# An antibody Fv against a bacterial FeoA-like protein

The target is a bacterial ferrous iron transporter FeoA-like domain-containing protein, or possibly one domain of it.

Target sequence: MADESDTESRFQALPGRPISGPTATLASTRIGRGGRVHDVRGEDAISLRLLEMGLTPGVPVRVVAQAPLGDPLEVEVRGYRLSIRRAEAARVAVDPD

Starting Fv: VH: QVQLQESGPGLVKPSETLSLTCTVSGFSVDDYAWHWVRQAPGKGLEWLGVIPFYDQTYYNTPFTSRLTISVDTSKNQFSLKLSSVTAADTAVYYCARMRQLYFDHWGQGTLVTVSS VL: EIVLTQSPDFQSVTPKEKVTITCRASQSVENLLHWYQQKPDQSPKLLIKHVSTLESGIPSRFSGSGSGTDFTLTINSLEAEDAATYYCQQQYNAPHTFGQGTKLEIK

The predicted pose of the binder on its target:
């Protein structure tokens, strides 16, 4: 998985699981709720950073807060508390608890 | 291809600030999560912290009040500052790139000695 | 914090012997357990990622196994250049932690 070419190896080992409904994302998850990451969509720098921080298939994730205007979200994953914009969170498909 | 190189002073006095820079070649510093790890002489490896997004950092608990990791996109570099150093901070300091939740590239390491 | 405990701390070995190094995690790290080799005065080098996947360029005499909390690095038919310190490392949760290391020396 230490792939030197980003084109061939960019998290292609992650697909093998159908997307759980198009509305089940981290962005659609209510505060205090969570589930397990199904996948992260997109191949741009933001999606890669989300995967590199550990938003990978199967990991427990929970939305713990949001800013007063509803964006960004604060998410707990892998011991981190990440601030994620809703547009970014919409890339994270979630299998709800 | 991807190369990481640490630079900075090798000797720092107690109570001062340790300051190191990692120069990244082969990729943009904006594209990956970048870590600092250190190793005291004769001891094991200790994770210090990470900068995964431009304005977010995460530090190992003992360092939260003393450690700053930052990025300079224009120079393709990221940096470490550790304040209020003591002899316990003497170590080889490594910068490292994380891919898929493992460290695939390490810098050569730079020894920093904290001594009066 | 997840503590990784390696065993043994040190082993003196004869070339061509099979060497086994263990790593025990204080809680499950699933498959996010990696092995690094560090030769004297060098930076760590990735050997095995995700428990059992060899990094490109690593000789096939190295292998990894285990899951959850108990992991093993095996060197089948040790060679002289394998004298080094070996570390396990978890990326399951921050803070990311390393085992204390296992130093192998050649008899």
């Amino acid at each position: 998985m230490a792939d030197e070419s980003d084109t061939e190896s960019r998290f292609q080992a992650l697909p093998g699981r159908p997307i759980s409904g198009p509305t089940a994302t981290l962005a659609s998850t209510r505060i205090g709720r969570g589930g397990r990451v199904h996948d992260v969509r997109g191949e741009d720098a933001i999606s890669l950073r989300l995967l590199e921080m550990g938003l990978t298939p199967g990991v427990p994730v929970r939305v713990v807060a949001q800013a007063p205007l509803g964006d960004p979200l604060e998410v707990e994953v892998r011991g981190y508390r990440l601030s994620i914009r809703r547009a970014e969170a919409a890339r994270v498909a979630v299998d709800p608890d | 291809q991807v190369q990481l190189q640490e630079s900075g002073p090798g000797l720092v006095k107690p109570s001062e600030t340790l300051s190191l820079t990692c120069t990244v070649s082969g990729f943009s510093v904006d594209d990956y999560a970048w870590h600092w790890v250190r190793q005291a002489p004769g001891k094991g490896l200790e994770w210090l912290g990470v900068i995964p997004f431009y304005d977010q950092t995460y530090y190992n608990t003992p360092f939260t009040s003393r450690l700053t990791i930052s990025v300079d996109t224009s120079k393709n570099q990221f940096s470490l500052k550790l304040s209020s150093v003591t002899a316990a901070d003497t170590a080889v300091y490594y910068c490292a790139r994380m891919r898929q939740l493992y460290f695939d590239h390490w810098g050569q390491g730079t020894l920093v000695t904290v001594s009066s | 914090e997840i503590v990784l405990t390696q065993s043994p701390d040190f082993q003196s070995v004869t070339p061509k012997e099979k060497v086994t190094i263990t790593c025990r995690a204080s809680q499950s790290v699933e498959n996010l357990l990696h092995w690094y080799q560090q030769k004297p005065d060098q930076s760590p080098k990735l050997l095995i990622k995700h428990v059992s996947t060899l990094e490109s360029g690593i000789p096939s005499r190295f292998s990894g196994s285990g899951s959850g909390t108990d992991f093993t690095l095996t060197i089948n038919s040790l060679e002289a250049e394998d004298a080094a310190t070996y570390y396990c490392q978890q990326q399951y949760n921050a803070p990311h932690t390393f085992g204390q290391g296992t130093k192998l020396e050649i008899k």

The site takes in helix residues R49, E52 and M53, loop residues G54, R78 and G79, and a strand running from Y80 to S83. Binder residues carry H: for the heavy chain or L: for the light chain, and target residues have no prefix. Numbering is sequential along each chain. Every structure and binding effect here is computed, and none is measured.

## The third loops and CDR-H2

Swapped into the starting design, H:R99K/L:Y92R impairs predicted binding. Originally H:R99 forms a salt bridge with E52, and the backbone of L:Y92 hydrogen-bonds to R78. The variant cannot be placed reliably. Lysine may pair less well with E52, or the new arginine may repel R78, but the two effects cannot be separated.

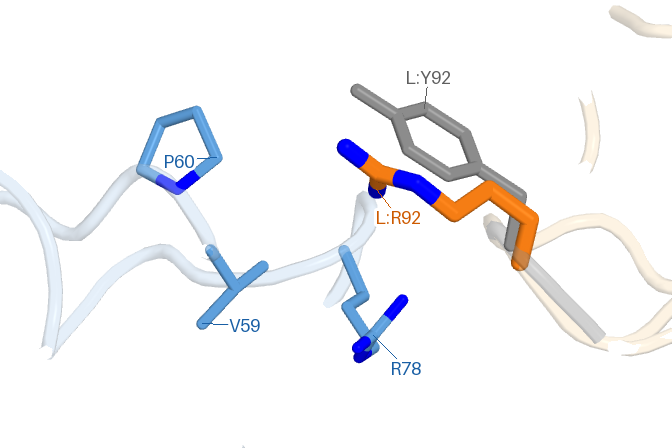
L:Y92R near V59, P60 and R78, with the old side chain gray, the new one orange and target residues blue. Dashes in these pictures mark polar contacts in a single prediction; the discussion ignores those that don't recur across predictions.

Scored H:F53H. Predicted verdict: loss. The phenylalanine rests against R49 and L50, whereas histidine yields no dependable binding geometry. A smaller, more polar ring probably covers the leucine and the arginine's aliphatic stem less well.

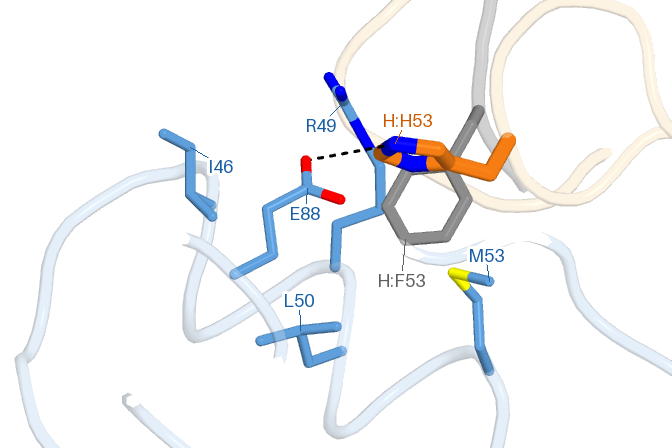
H:F53H with target residues I46, R49, L50 and M53.

As for H:F53L, predicted binding suffers. Leucine keeps the position hydrophobic, yet this complex is also too uncertain to show what replaces the packing on R49 and L50. Together with the histidine result, this suggests a need for a broad, nonpolar aromatic face.

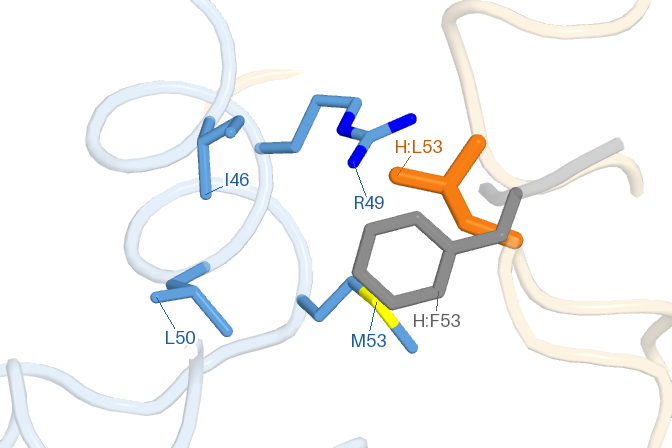
H:F53L beside I46, R49, L50 and M53 of the target.

## The heavy-chain rim

Introduced into the starting design, H:D30S/H:Y54L boosts predicted binding, and this variant becomes the running best. H:D30 makes a backbone hydrogen bond to R49, which H:S30 only grazes. Neither H:Y54 nor H:L54 has a lasting contact with the target. These contacts do not explain the gain, and neither mutation can take the credit alone.

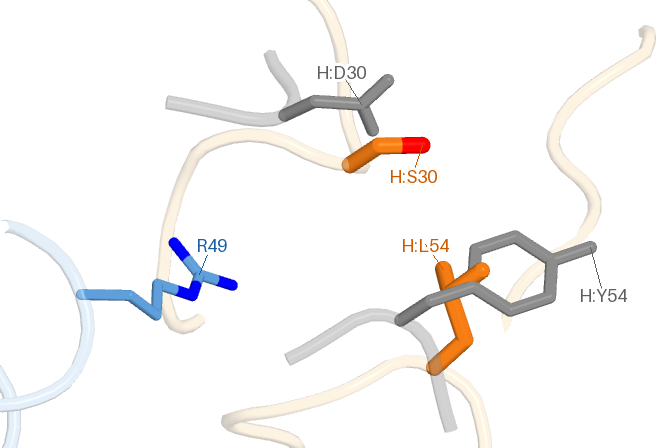
H:D30S and H:Y54L, shown with target R49.

## CDR-H3 and its neighbors

For H:R99Y/H:Y102R, the computed verdict is a loss. The salt bridge from H:R99 to E52 gives way to a faint tyrosine contact, while neither H:Y102 nor H:R102 steadily engages the target. The Fv shifts, and H:L101 loses its packing on R78. Removing the charge opposite E52 is a plausible cause, though it is not tested alone.

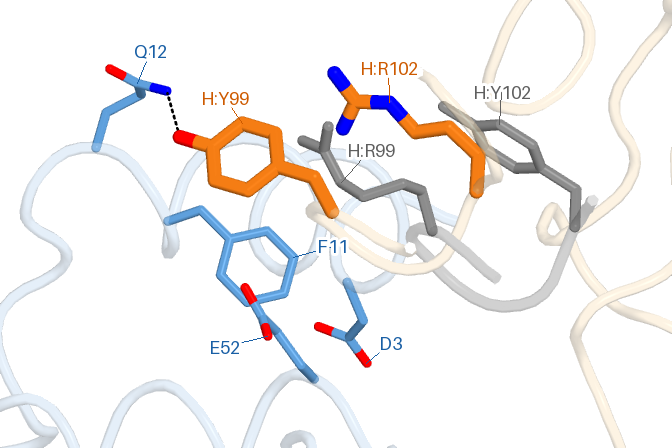
H:R99Y and H:Y102R with target D3, F11, Q12 and E52.

With H:Y102H/L:Q91W, modelled binding weakens. H:H102, like the tyrosine before it, finds no stable partner. L:Q91 brushes R78, and the tryptophan only brushes E52 and R78. As the pose shifts, H:D55 gains a salt bridge with R85, but H:Y58 loses a hydrogen bond to the G79 backbone and H:L101 stops packing on R78. The new charge pair apparently does not repay those losses.

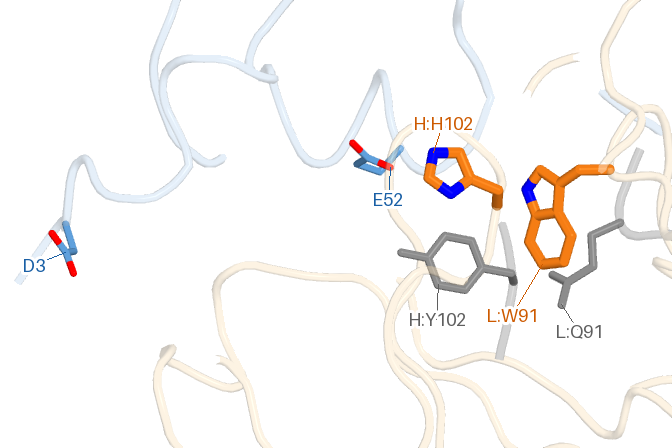
L:Q91W and H:Y102H with target D3 and E52.

Placed in the running best, H:L101F severely impairs predicted binding. The leucine nestles against G54 and R78, and with phenylalanine no trustworthy pose emerges. Glycine lets a partner approach the backbone closely, so this spot may leave too little room for a larger, rigid ring.

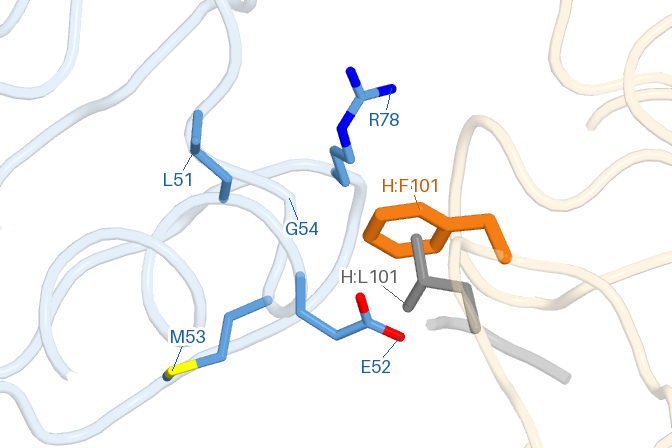
H:L101F among target residues L51, E52, M53, G54 and R78.

## CDR-L3 and the heavy-chain loops

Scored L:A94P. Predicted verdict: loss. L:A94 shares a main-chain hydrogen bond with R78 and lies against Y80. With proline the Fv docks differently, and this residue meets A45 and L48 instead. Proline lacks an amide hydrogen and restricts the backbone, either of which could undo the pairing with R78.

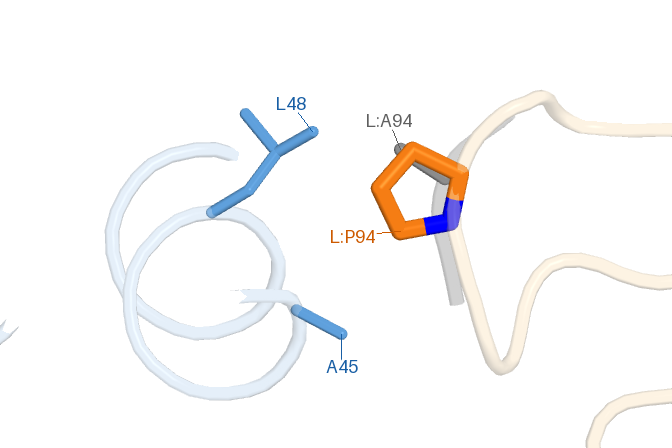
L:A94P near target A45 and L48, with the old binder laid onto the new pose.

In the case of H:V29I, predicted binding is essentially unaffected. Neither side chain at this CDR-H1 position keeps contact with the target, so the extra methylene presumably has little to act on. The running best retains valine.

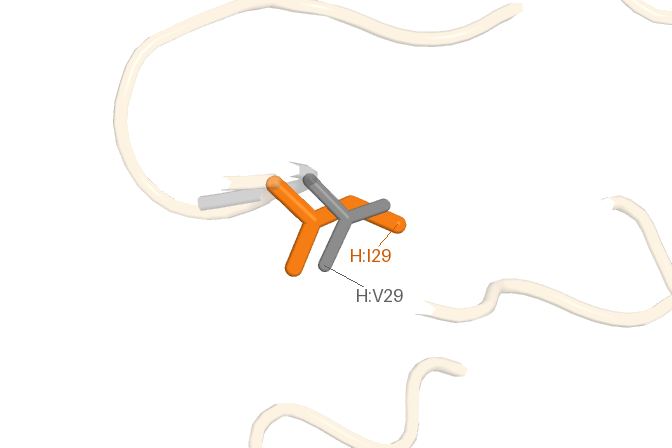
H:V29I, with no target residue close enough to draw.

Swapped into the running best, L:A94L sharply reduces predicted binding. The variant has no reliable placement in which to look for alanine's backbone bond to R78 or its contact with Y80. Leucine keeps the amide hydrogen that proline lacks, so bulk appears to be a problem in itself where the two backbones meet.

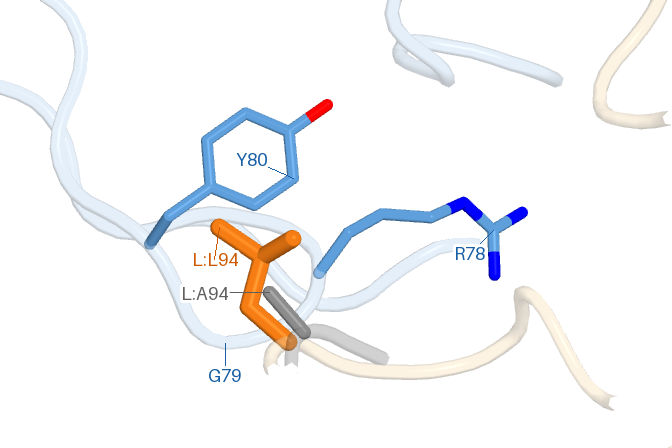
L:A94L by target R78, G79 and Y80, with the variant laid onto the earlier design's pose.

For H:P52A/L:Y92P, the computed verdict is a large loss. Beforehand, H:P52 leans on M53 and the L:Y92 backbone bonds to R78. Afterward the binding geometry is unresolved. Proline may distort CDR-L3, and alanine may offer too little packing surface in CDR-H2, but the share of each is unknown.

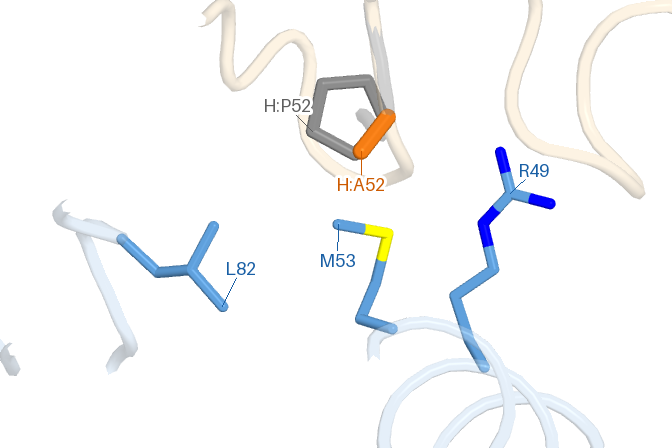
H:P52A near target R49, M53 and L82, with the variant overlaid on the earlier design's pose.

With H:Q100D/L:A94N, predicted binding suffers. The Fv adopts another pose, trading a marginal contact between H:Q100 and E52 for an equally marginal one between H:D100 and L82. L:N94 sits against L48, in place of alanine's contacts with R78 and Y80. This fits a preference for a small residue there, although the added negative charge may also contribute.

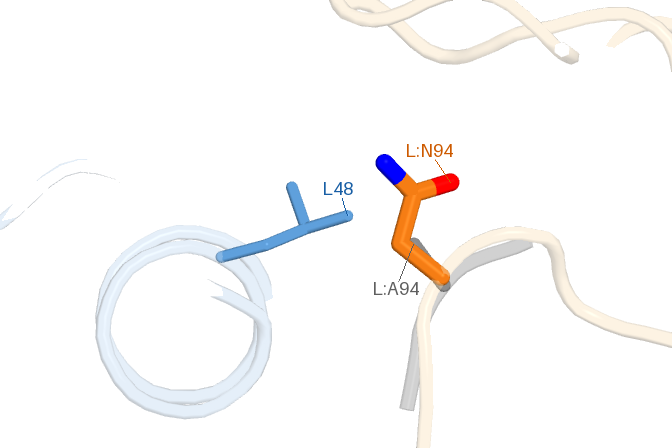
L:A94N beside target L48, with the old binder overlaid on the new pose.

Introduced into the running best, L:N93L/L:H96Y greatly weakens modelled binding. L:N93 lies along R78 and L:H96 lightly contacts Y80, but the mutated Fv has no well-defined position. Leucine removes a polar group beside the arginine, and tyrosine may crowd Y80. Either could be responsible.

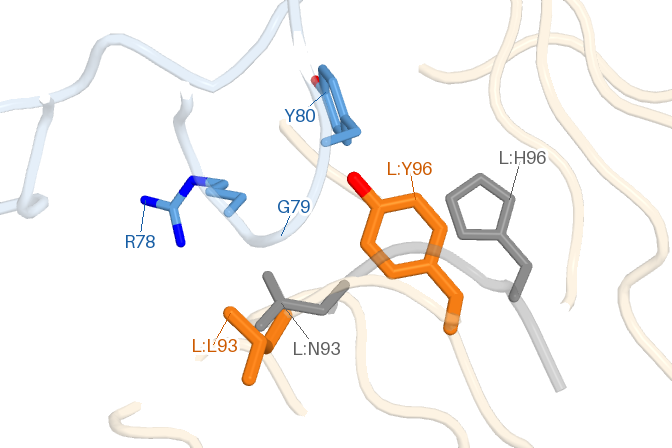
L:N93L and L:H96Y with target R78, G79 and Y80.

Scored H:Q56G/L:A94F. Predicted verdict: a heavy loss. H:Q56 rests on S83 and hydrogen-bonds to its backbone, while L:A94 holds R78 and Y80. The new contacts are too uncertain to read. Glycine removes the side chain that reaches S83, but the earlier L:A94 variants suggest that phenylalanine alone could be damaging.

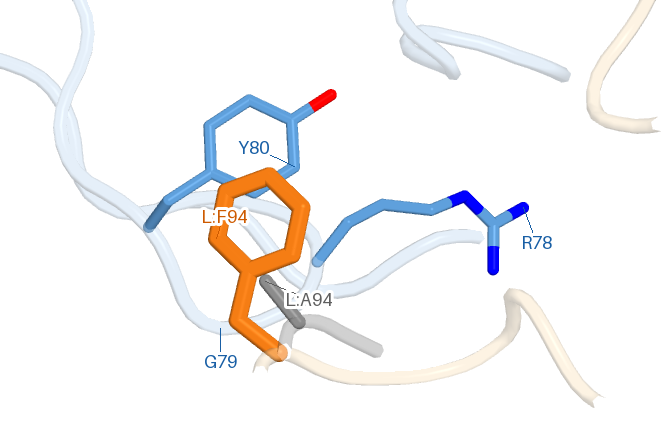
L:A94F by target R78, G79 and Y80, with the variant superposed on the earlier design's pose.

## Around target Y80

As for H:P52L, predicted binding improves, and the mutation joins H:D30S/H:Y54L in the running best. Proline contacts M53, whereas leucine packs against Y80 in a shifted pose. A longer aliphatic side chain may help bury the tyrosine ring, and releasing proline's backbone constraint may also let the loop settle.

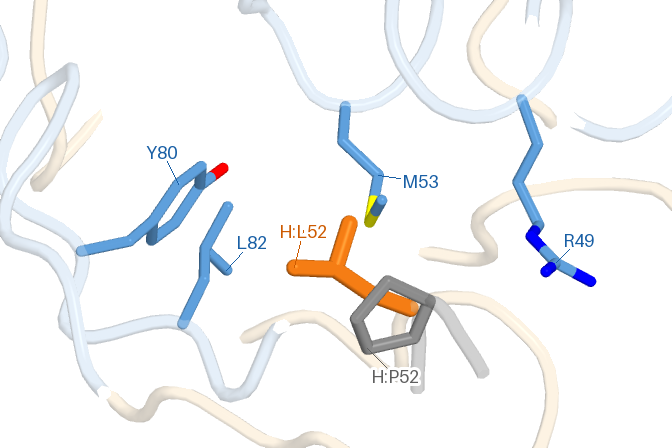
H:P52L among target residues R49, M53, Y80 and L82.

Swapped into this new running best, H:V50L/L:N93Q impairs predicted binding. The partners stay the same: H:L50 meets Y80 as valine does, and L:Q93 meets R78 as asparagine does. The contacts therefore leave the loss unexplained, though each mutation adds a carbon where the fit may already be snug.

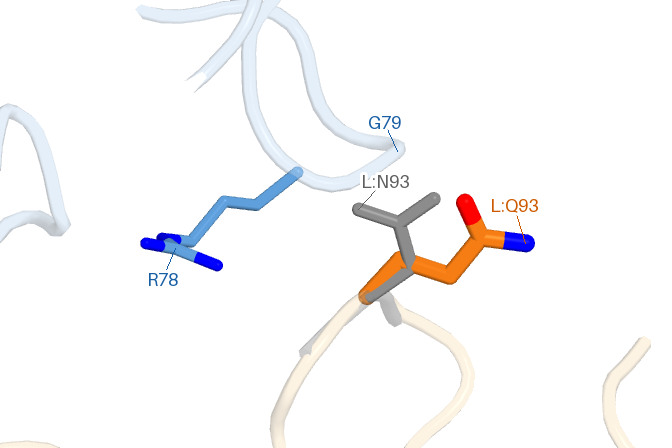
L:N93Q next to target R78 and G79.

For H:Y58E, the computed verdict is neutral. Glutamate preserves the tyrosine's packing against Y80 and adds a hydrogen bond to the R81 backbone, while L:A94 gains contact with G79. The cost of partly burying a carboxylate may cancel these additions. The running best keeps tyrosine.

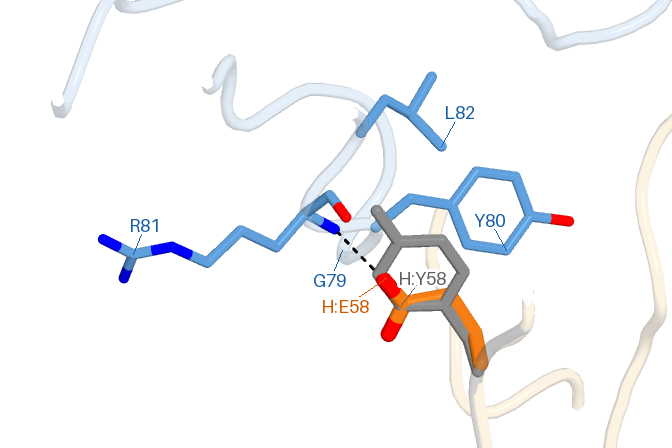
H:Y58E with target G79, Y80, R81 and L82, the old binder laid onto the new pose.

## The whole interface

The best design overall carries H:D30S/H:P52L/H:Y54L. It is predicted to bind far better than the start, with moderate confidence in the modelled interface.

Final Fv: VH: QVQLQESGPGLVKPSETLSLTCTVSGFSVSDYAWHWVRQAPGKGLEWLGVILFLDQTYYNTPFTSRLTISVDTSKNQFSLKLSSVTAADTAVYYCARMRQLYFDHWGQGTLVTVSS VL: EIVLTQSPDFQSVTPKEKVTITCRASQSVENLLHWYQQKPDQSPKLLIKHVSTLESGIPSRFSGSGSGTDFTLTINSLEAEDAATYYCQQQYNAPHTFGQGTKLEIK

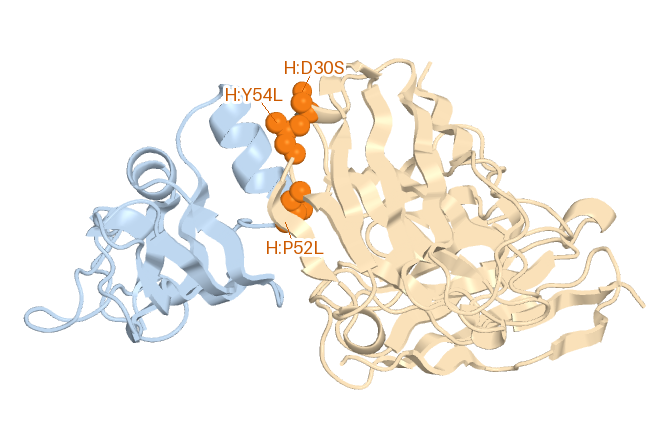
The final complex, with the target pale blue, the binder pale orange and side chains that differ from the start as orange spheres.

The predictions favor a binder that surrounds Y80 and follows the neighboring loop closely. H:V50, H:L52, H:Y58 and L:A94 pack around Y80, and L:H96 hydrogen-bonds to it. Leucine is preferred to proline at H:52, while H:58 accepts tyrosine or glutamate. R78 takes backbone hydrogen bonds from L:Y92 and L:A94, with packing from L:N93 and H:L101. Small alanine at L:94 stands out, since every variant replacing it fares worse.

On the helix, the predictions favor phenylalanine at H:53, lying across R49, E52 and M53. E52 also takes a salt bridge from H:R99 and a backbone hydrogen bond from H:Q100, while on the strand H:Q56 bonds to S83. The arginine and the S83-binding glutamine look worth keeping, although that evidence comes only from paired mutations.

The changes to avoid, by these predictions, are proline or bulk at L:94, phenylalanine at H:101, and histidine or leucine at H:53. Paired variants also advise caution about enlarging H:V50 or altering the other CDR-L3 residues that face R78 and Y80.